The target is a bacterial glyoxalase.

Target sequence: MRRIHIALGVRSLADSIADYTQRLAAQPHVIVPDQYALWRTDTVNFSIRQIPAGEAPALRHLGWEDDAASAFSETRDCNGIVWEEFGPEQQLQEILGLWPDAQIKR

Starting minibinder sequence: SLAEYFQYLDNSFKYLAKNARSKRALKRDYKNHMRQLKRIEDELGEDDEELLRMIEELQRIFKKIFEKELKEHEERARRSGGSGSEDDDR

Modelled complex:
């Protein structure tokens, strides 16, 4: 089973969480105040990261969350876009490594 | 546990309400959290009086926070010259 992973850079994390929670009809799985948020639905692994002031919102990368993945990996497509591949545990460990105080939905 | 999830929702709403940059975002946050509490209430049915009471208390708390923050947004909009409607309409 795979979920498409989409990673965006956004200007206002809090306002984006309000918007994307409504669009995805789901509460975030992870919130890191002023830094990061992640939704996991049946079909999508959707993350946002707050960008420095003055930078434009953008796609950061795409990828696949795959229950069968045993390690994190990435490749680059013909348009230069990074595609990550990871299991849910690898993603969660990476998040906690960057932000040990992450707020995680249980 | 559901108690841990209630704490998560409480933390989430307090953060989002304080950091909403517009009345529209604040209203979305409130609606999103109240809807989630309603979903949980519907799943529980009548058999978990303690948990239902906790849901009602969270709803009261969220409404109180929402009303306070909404007033502050409205007051802020007036002080900025009266053209600062929610989201400035564009």
């Amino acid at each position: 089973m795979r979920r498409i992973h989409i990673a965006l850079g956004v200007r206002s994390l809090a306002d984006s969480i309000a918007d994307y929670t409504q669009r995805l009809a789901a509460q975030p799985h992870v919130i890191v105040p002023d830094q990061y948020a992640l939704w996991r639905t049946d079909t999508v692994n959707f993350s946002i990261r707050q960008i420095p002031a003055g930078e434009a919102p953008a796609l950061r990368h795409l990828g696949w969350e795959d229950d069968a993945a045993s390690a994190f990996s990435e490749t680059r497509d013909c348009n230069g876009i990074v595609w990550e591949e990871f299991g849910p545990e690898q993603q969660l460990q990476e998040i906690l490594g960057l932000w040990p105080d992450a707020q995680i939905k249980r | 546990s559901l108690a841990e999830y209630f704490q998560y929702l409480d933390n989430s709403f307090k953060y989002l309400a304080k950091n909403a940059r517009s009345k529209r975002a604040l209203k979305r946050d409130y609606k999103n959290h109240m809807r989630q509490l309603k979903r949980i209430e519907d799943e529980l049915g009548e058999d978990d009086e303690e948990l239902l009471r906790m849901i009602e208390e969270l709803q009261r708390i969220f409404k109180k926070i929402f009303e306070k923050e909404l007033k502050e947004h409205e007051e802020r909009a007036r002080r900025s010259g009266g053209s600062g409607s929610e989201d400035d309409d564009r």

The structures and binding effects described here, however plausible, are computed and not measured.

The first variant makes L16→A in the binder's first helix. The starting design has no reliable placement on the target, so L16 has no contacts to report. Predicted binding after L16→A is reduced, and the starting design remains the incumbent. The variant cannot be placed reliably either. Alanine removes most of a hydrophobic side chain, but there is no dependable structure to show what that costs.

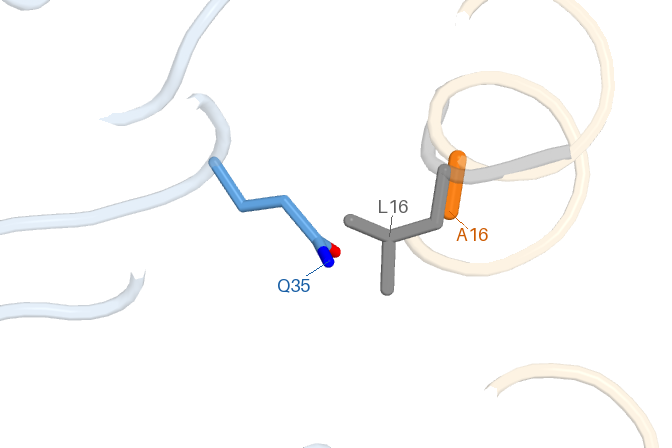
L16→A near target Q35, with the old side chain in gray, the new one in orange and the target in blue. These views use one predicted model apiece and draw its polar contacts as dashes; the text follows the consensus of the predictions, so the two can differ.

A20→Y puts a large aromatic residue in the binder's loop, where A20 likewise has no assignable partner. For this mutation, the model expects binding to fall, and A20 stays. The binding mode remains uncertain, so the contacts offer no explanation.

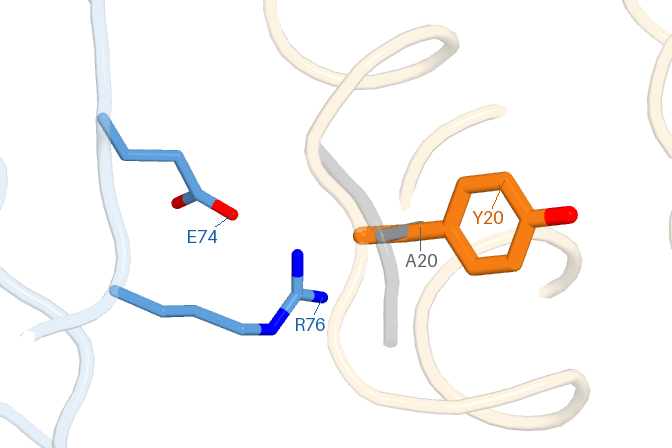
A20→Y, shown with target E74 and R76.

Y8→F removes a hydroxyl from a first-helix residue whose contacts are also undefined. In summary, Y8→F is a large predicted improvement, and the variant becomes the incumbent. The binder now takes a well-defined position, with F8 against target P28, H29, I31, Q103, I104 and K105. Proline and the isoleucines give this patch a nonpolar character. It probably suits a plain aromatic ring better than tyrosine, whose hydroxyl is costly to bury without a hydrogen-bond partner.

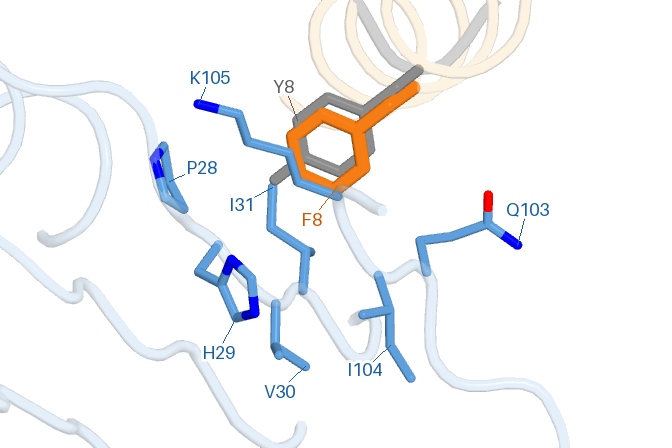
Y8→F among target P28, H29, I31, Q103, I104 and K105.

The next variant pairs F8→V with L9→N. In the incumbent, F8 occupies the patch around target I31 and I104, while its neighbor L9 rests against target Q27. Given these mutations, the model expects greatly diminished binding, and neither is kept. The binder no longer has a dependable placement. A smaller side chain at position 8 and a polar one at position 9 could each remove useful packing, and this variant cannot separate them.

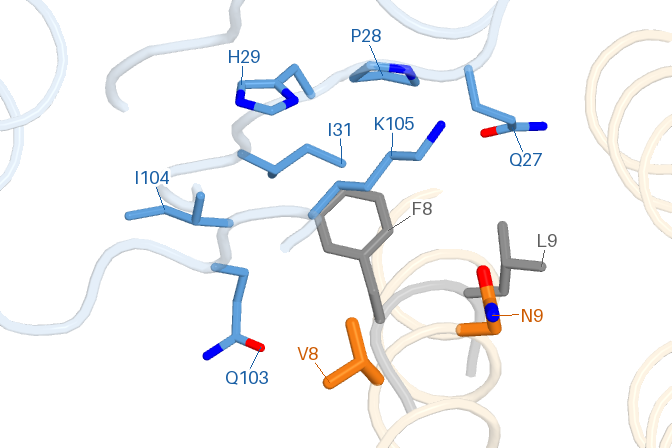
F8→V and L9→N, with target Q27, P28, H29, I31 and Q103 to K105.

Y5→R and H33→F change one residue in each binder helix. Y5 lies against target K105, and H33, in the second helix, only grazes target Q27. Once both are introduced, the modelled interaction weakens sharply, and the incumbent stands. No clear binding mode emerges. Arginine beside the target's lysine may cause repulsion, and phenylalanine may fit poorly at position 33, but neither mutation can be blamed individually.

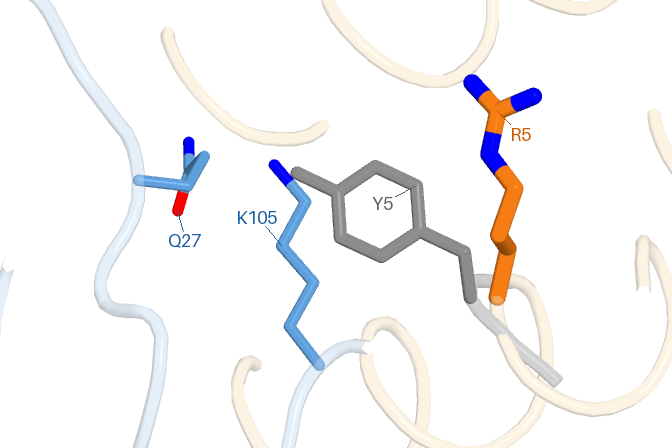
Y5→R, shown with target Q27 and K105.

L9→I replaces the binder leucine that touches target Q27 with its isomer. Predicted binding after L9→I is much reduced, so leucine stays. I9 makes no consistent contact with the target. Since size and hydrophobicity hardly change, shape is the likely issue: isoleucine branches next to the backbone and may not present its carbon surface where leucine does.

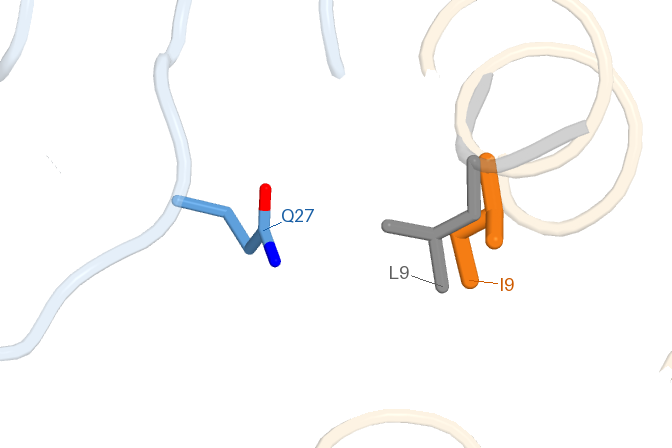
L9→I beside target Q27.

L16→K introduces a charge where the binder's first helix meets target A14 and I17. For L16→K, the model expects binding to fall steeply, and the mutation is dropped. The variant has no trustworthy position on the target. Both target residues are nonpolar and offer little to a lysine's charge. Together with the earlier alanine result, this suggests that position 16 needs hydrophobic bulk.

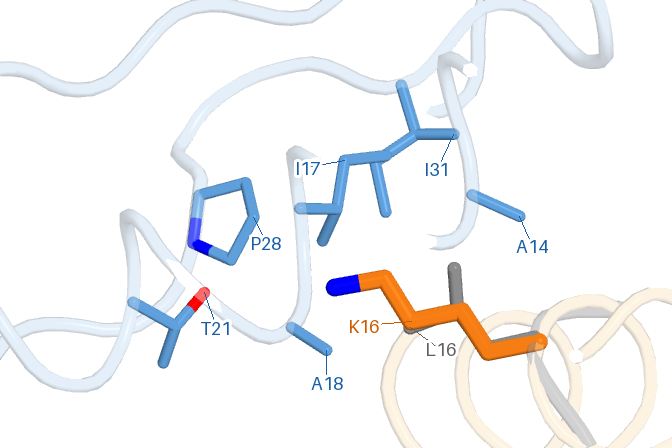
L16→K, with target A14, I17, A18, T21, P28 and I31.

Q36→Y alters a second-helix residue of the binder that sits against target Q27. The computed verdict on Q36→Y is a major setback, and the incumbent is unchanged. The complex becomes too uncertain to assign contacts to Y36. A rigid ring may be too bulky for a spot that accommodates the slimmer, flexible glutamine.

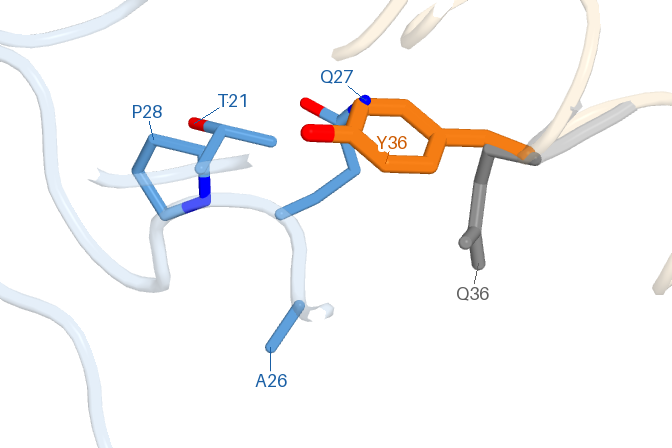
Q36→Y, with target T21, A26, Q27 and P28.

Q36→E gives that same neighbor of target Q27 a negative charge with little change in shape. Given Q36→E, the model expects greatly improved binding, and the incumbent now carries Y8→F and Q36→E. E36 still lies against Q27, and binder N32 picks up packing with target Q22. Glutamate presumably preserves the fit while changing the local electrostatics or the seating of the helix, though such modest contact changes do not fully explain the size of the gain.

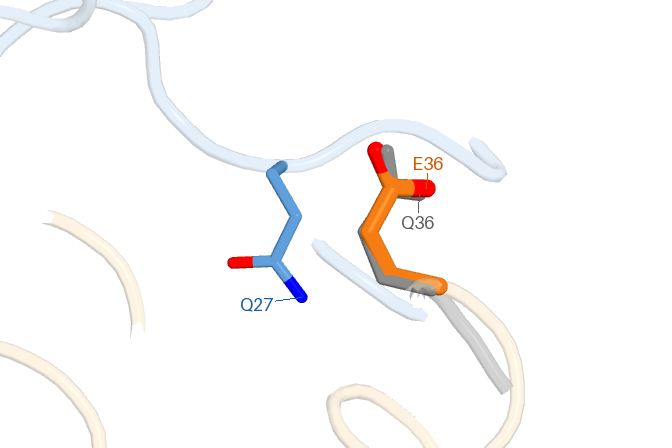
Q36→E beside target Q27.

F8→H changes the binder ring that contacts target P28, H29, I31, Q103, I104 and K105. In this incumbent, the backbone of F8 also hydrogen-bonds to Q103. Once histidine is introduced, the predicted interaction weakens greatly, and F8 is retained. The binder loses its defined placement. Histidine is smaller and more polar than phenylalanine, and as with tyrosine, the likely lesson is that this patch disfavors a ring bearing polar atoms.

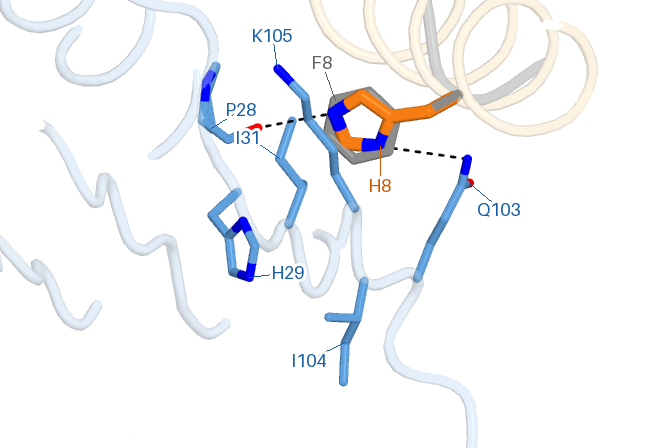
F8→H among target P28, H29, I31, Q103, I104 and K105.

L9→S puts a small polar residue in place of the binder leucine touching target Q27. Computed binding after L9→S is strongly reduced, and the variant is set aside. S9 has no stable target contact. Binder Y15 gains a contact with target L13, but binder F8, N11 and N32 lose their packing with target P28, Q103 and Q22, respectively. With isoleucine also disfavored, leucine's particular reach and shape seem to help seat the wider interface.

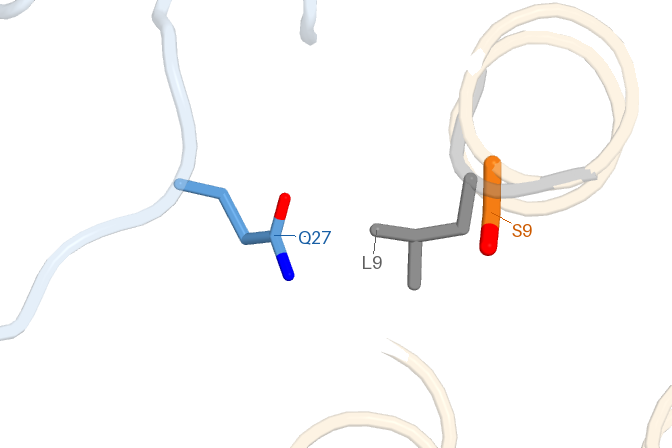
L9→S beside target Q27.

D29→Q lengthens and neutralizes a residue in the binder's second helix that only brushes target A18. For D29→Q, the model expects binding to fall, so the incumbent stays. Q29 nonetheless packs against A18 and hydrogen-bonds to the backbone of target A14, while binder N32 loses its packing with target Q22. The longer side chain may nudge the helix, but the contacts do not settle the cause. An added hydrogen bond is no guarantee of a better design.

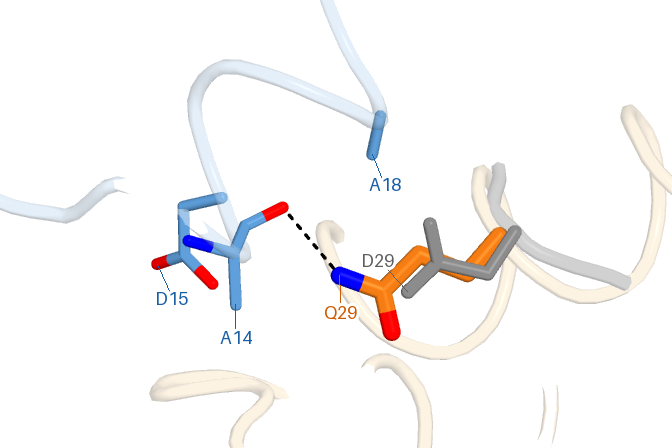
D29→Q, with target A14, D15 and A18.

N32→L swaps an amide in the binder's second helix for a hydrocarbon of similar size. N32 hydrogen-bonds to the backbone of target A18, lies against target T21 and Q22, and bonds through its own backbone to target Q27. In summary, N32→L is a large predicted setback and is not carried forward. L32 keeps the packing with T21 and Q22 but makes neither hydrogen bond. That points to polar anchoring as the asparagine's likely contribution.

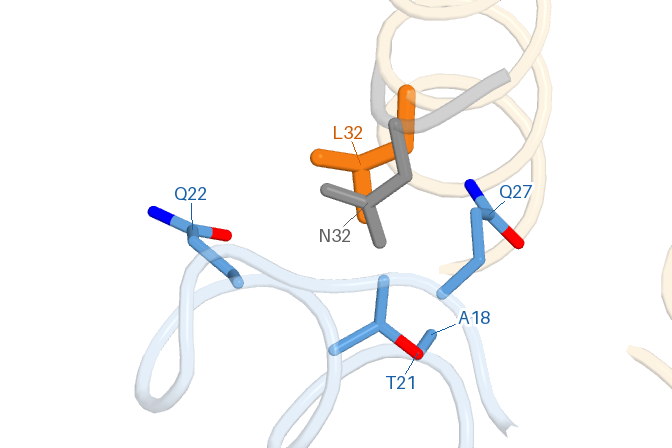
N32→L, with target A18, T21, Q22 and Q27.

A20→V enlarges the binder's loop alanine, which in the incumbent makes glancing contact with target D15. Given A20→V, the model expects severely diminished binding, and alanine is kept. The variant cannot be positioned with confidence. Tyrosine is also unfavorable here, so the loop may need a small residue to hold its shape or approach D15 closely.

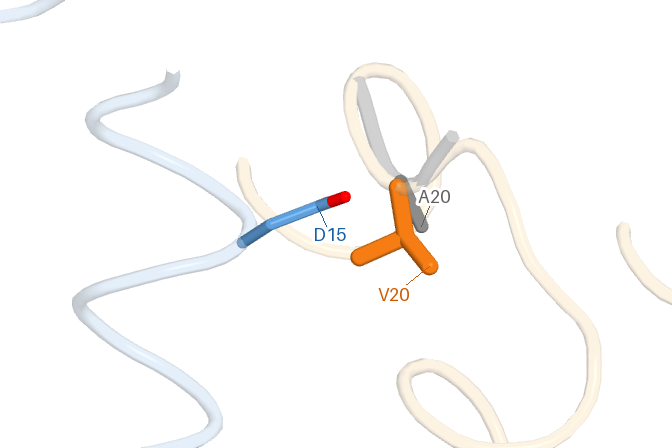
A20→V beside target D15.

D29→L places a hydrophobic side chain where the binder's aspartate lightly touches target A18. Once D29→L is introduced, the modelled interaction persists about unaltered, and the incumbent keeps its place. L29 also only skims A18. Binder F8, N11 and Y15 lose packing with target P28, Q103 and A14, respectively, at no evident net cost. The negative charge at position 29 appears dispensable.

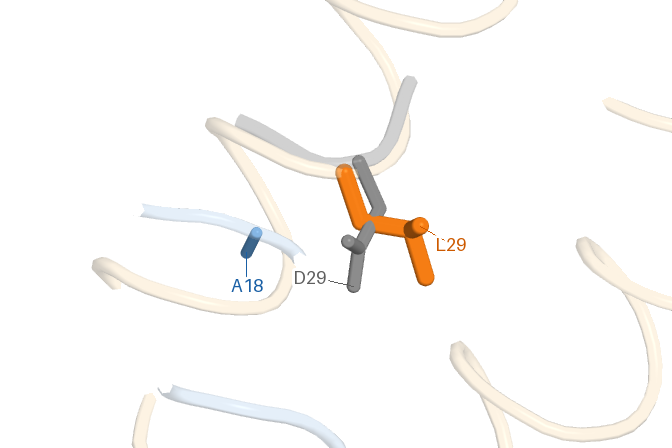
D29→L beside target A18.

F8→V, this time alone, removes the binder ring that sits between target P28, H29 and I31 and the target's Q103 to K105 segment. Predicted binding after F8→V is greatly reduced, and F8 remains. No reliable complex results, so this mutation is damaging even without L9→N. Valine is nonpolar, but it is probably too short to span the patch and is also less suited to a helix.

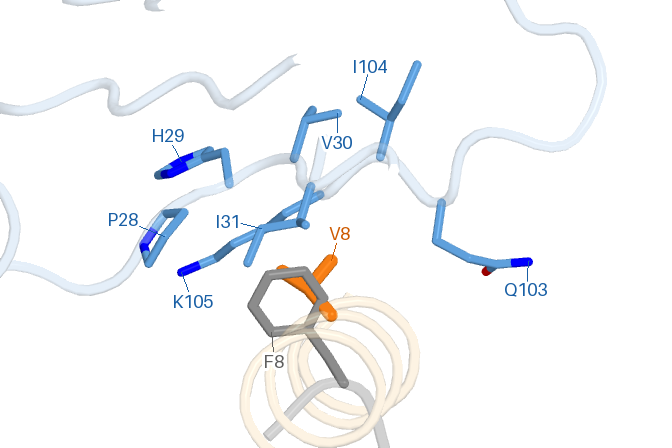
F8→V among target P28, H29, I31, Q103, I104 and K105.

N11→D adds a negative charge to a first-helix binder residue that rests on target Q103. For N11→D, the model expects binding to hold about level, and the mutation is not adopted. D11 retains only a faint contact with Q103, which suggests that close packing at this position contributes little.

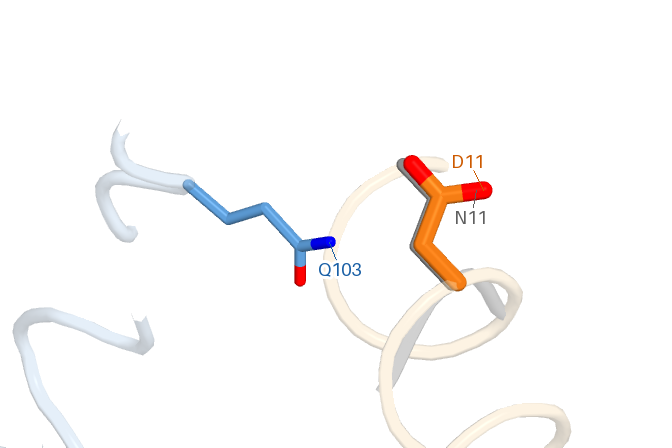
N11→D beside target Q103.

R28→L and D29→A together remove adjacent, opposite charges from the binder's second helix. R28 lies against target A18 and D19 and hydrogen-bonds to target Q22, while D29 just reaches A18. The computed verdict on the pair is an improvement, and the variant becomes the incumbent. L28 packs against A18 and Q22, and A29 stays in marginal contact with A18. Binder Y15 gains packing with target L13 and D34, while binder N32 gives up its packing with Q22 and its backbone hydrogen bond to target Q27. Nonpolar, helix-favoring residues may better suit the surface around A18, but neither mutation is tested alone, so the credit belongs to the pair.

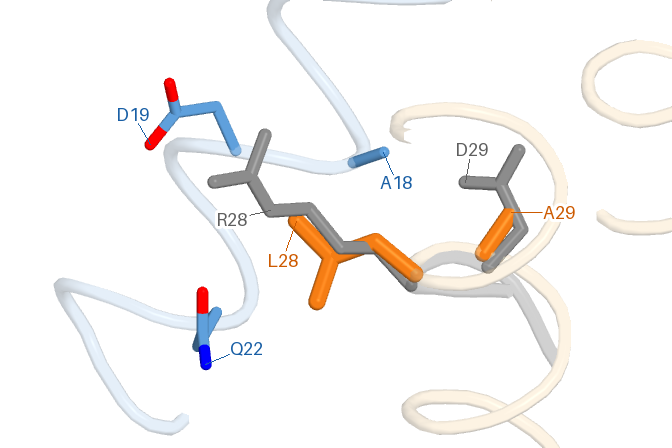
R28→L and D29→A, with target A18, D19 and Q22.

The best design overall carries Y8→F, R28→L, D29→A and Q36→E. It is predicted to bind far better than the starting design, and its interface is modelled with confidence.

Final sequence: SLAEYFQFLDNSFKYLAKNARSKRALKLAYKNHMRELKRIEDELGEDDEELLRMIEELQRIFKKIFEKELKEHEERARRSGGSGSEDDDR

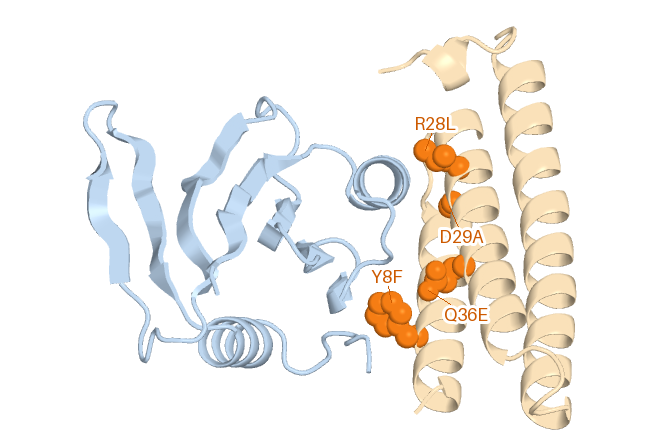
The whole final complex, with the target in pale blue, the binder in pale orange and the side chains that differ from the start as orange spheres.

On the binder's first helix, the predictions favor well-shaped hydrophobic side chains. Position 8 is the clearest case: phenylalanine covers target P28, I31 and Q103 to K105, and tyrosine, histidine and valine all fare much worse. Leucine is preferred at position 9, against target Q27, and at position 16, against target A14 and I17. In the final model, binder E4 and Y5 also meet target R106 and K105, respectively, and binder Y15 contacts target L13, A14, P33 and D34, with hydrogen bonds to D34. None of those three binder residues is varied alone.

In the loop, the predictions favor a small alanine at position 20, next to binder R21 and S22, which hydrogen-bond to target D15. On the second helix, they favor leucine and alanine together at positions 28 and 29 near target A18, an asparagine at 32 that can bond to the backbone of A18, and a glutamate at 36 beside target Q27. Binder position 11 tolerates aspartate, and position 29 tolerates leucine. The changes to avoid, by these predictions, are polar or small residues at 8, isoleucine or serine at 9, truncation or positive charge at 16, added bulk at 20, glutamine at 29, loss of the amide at 32, tyrosine at 36, and the combination of Y5→R with H33→F.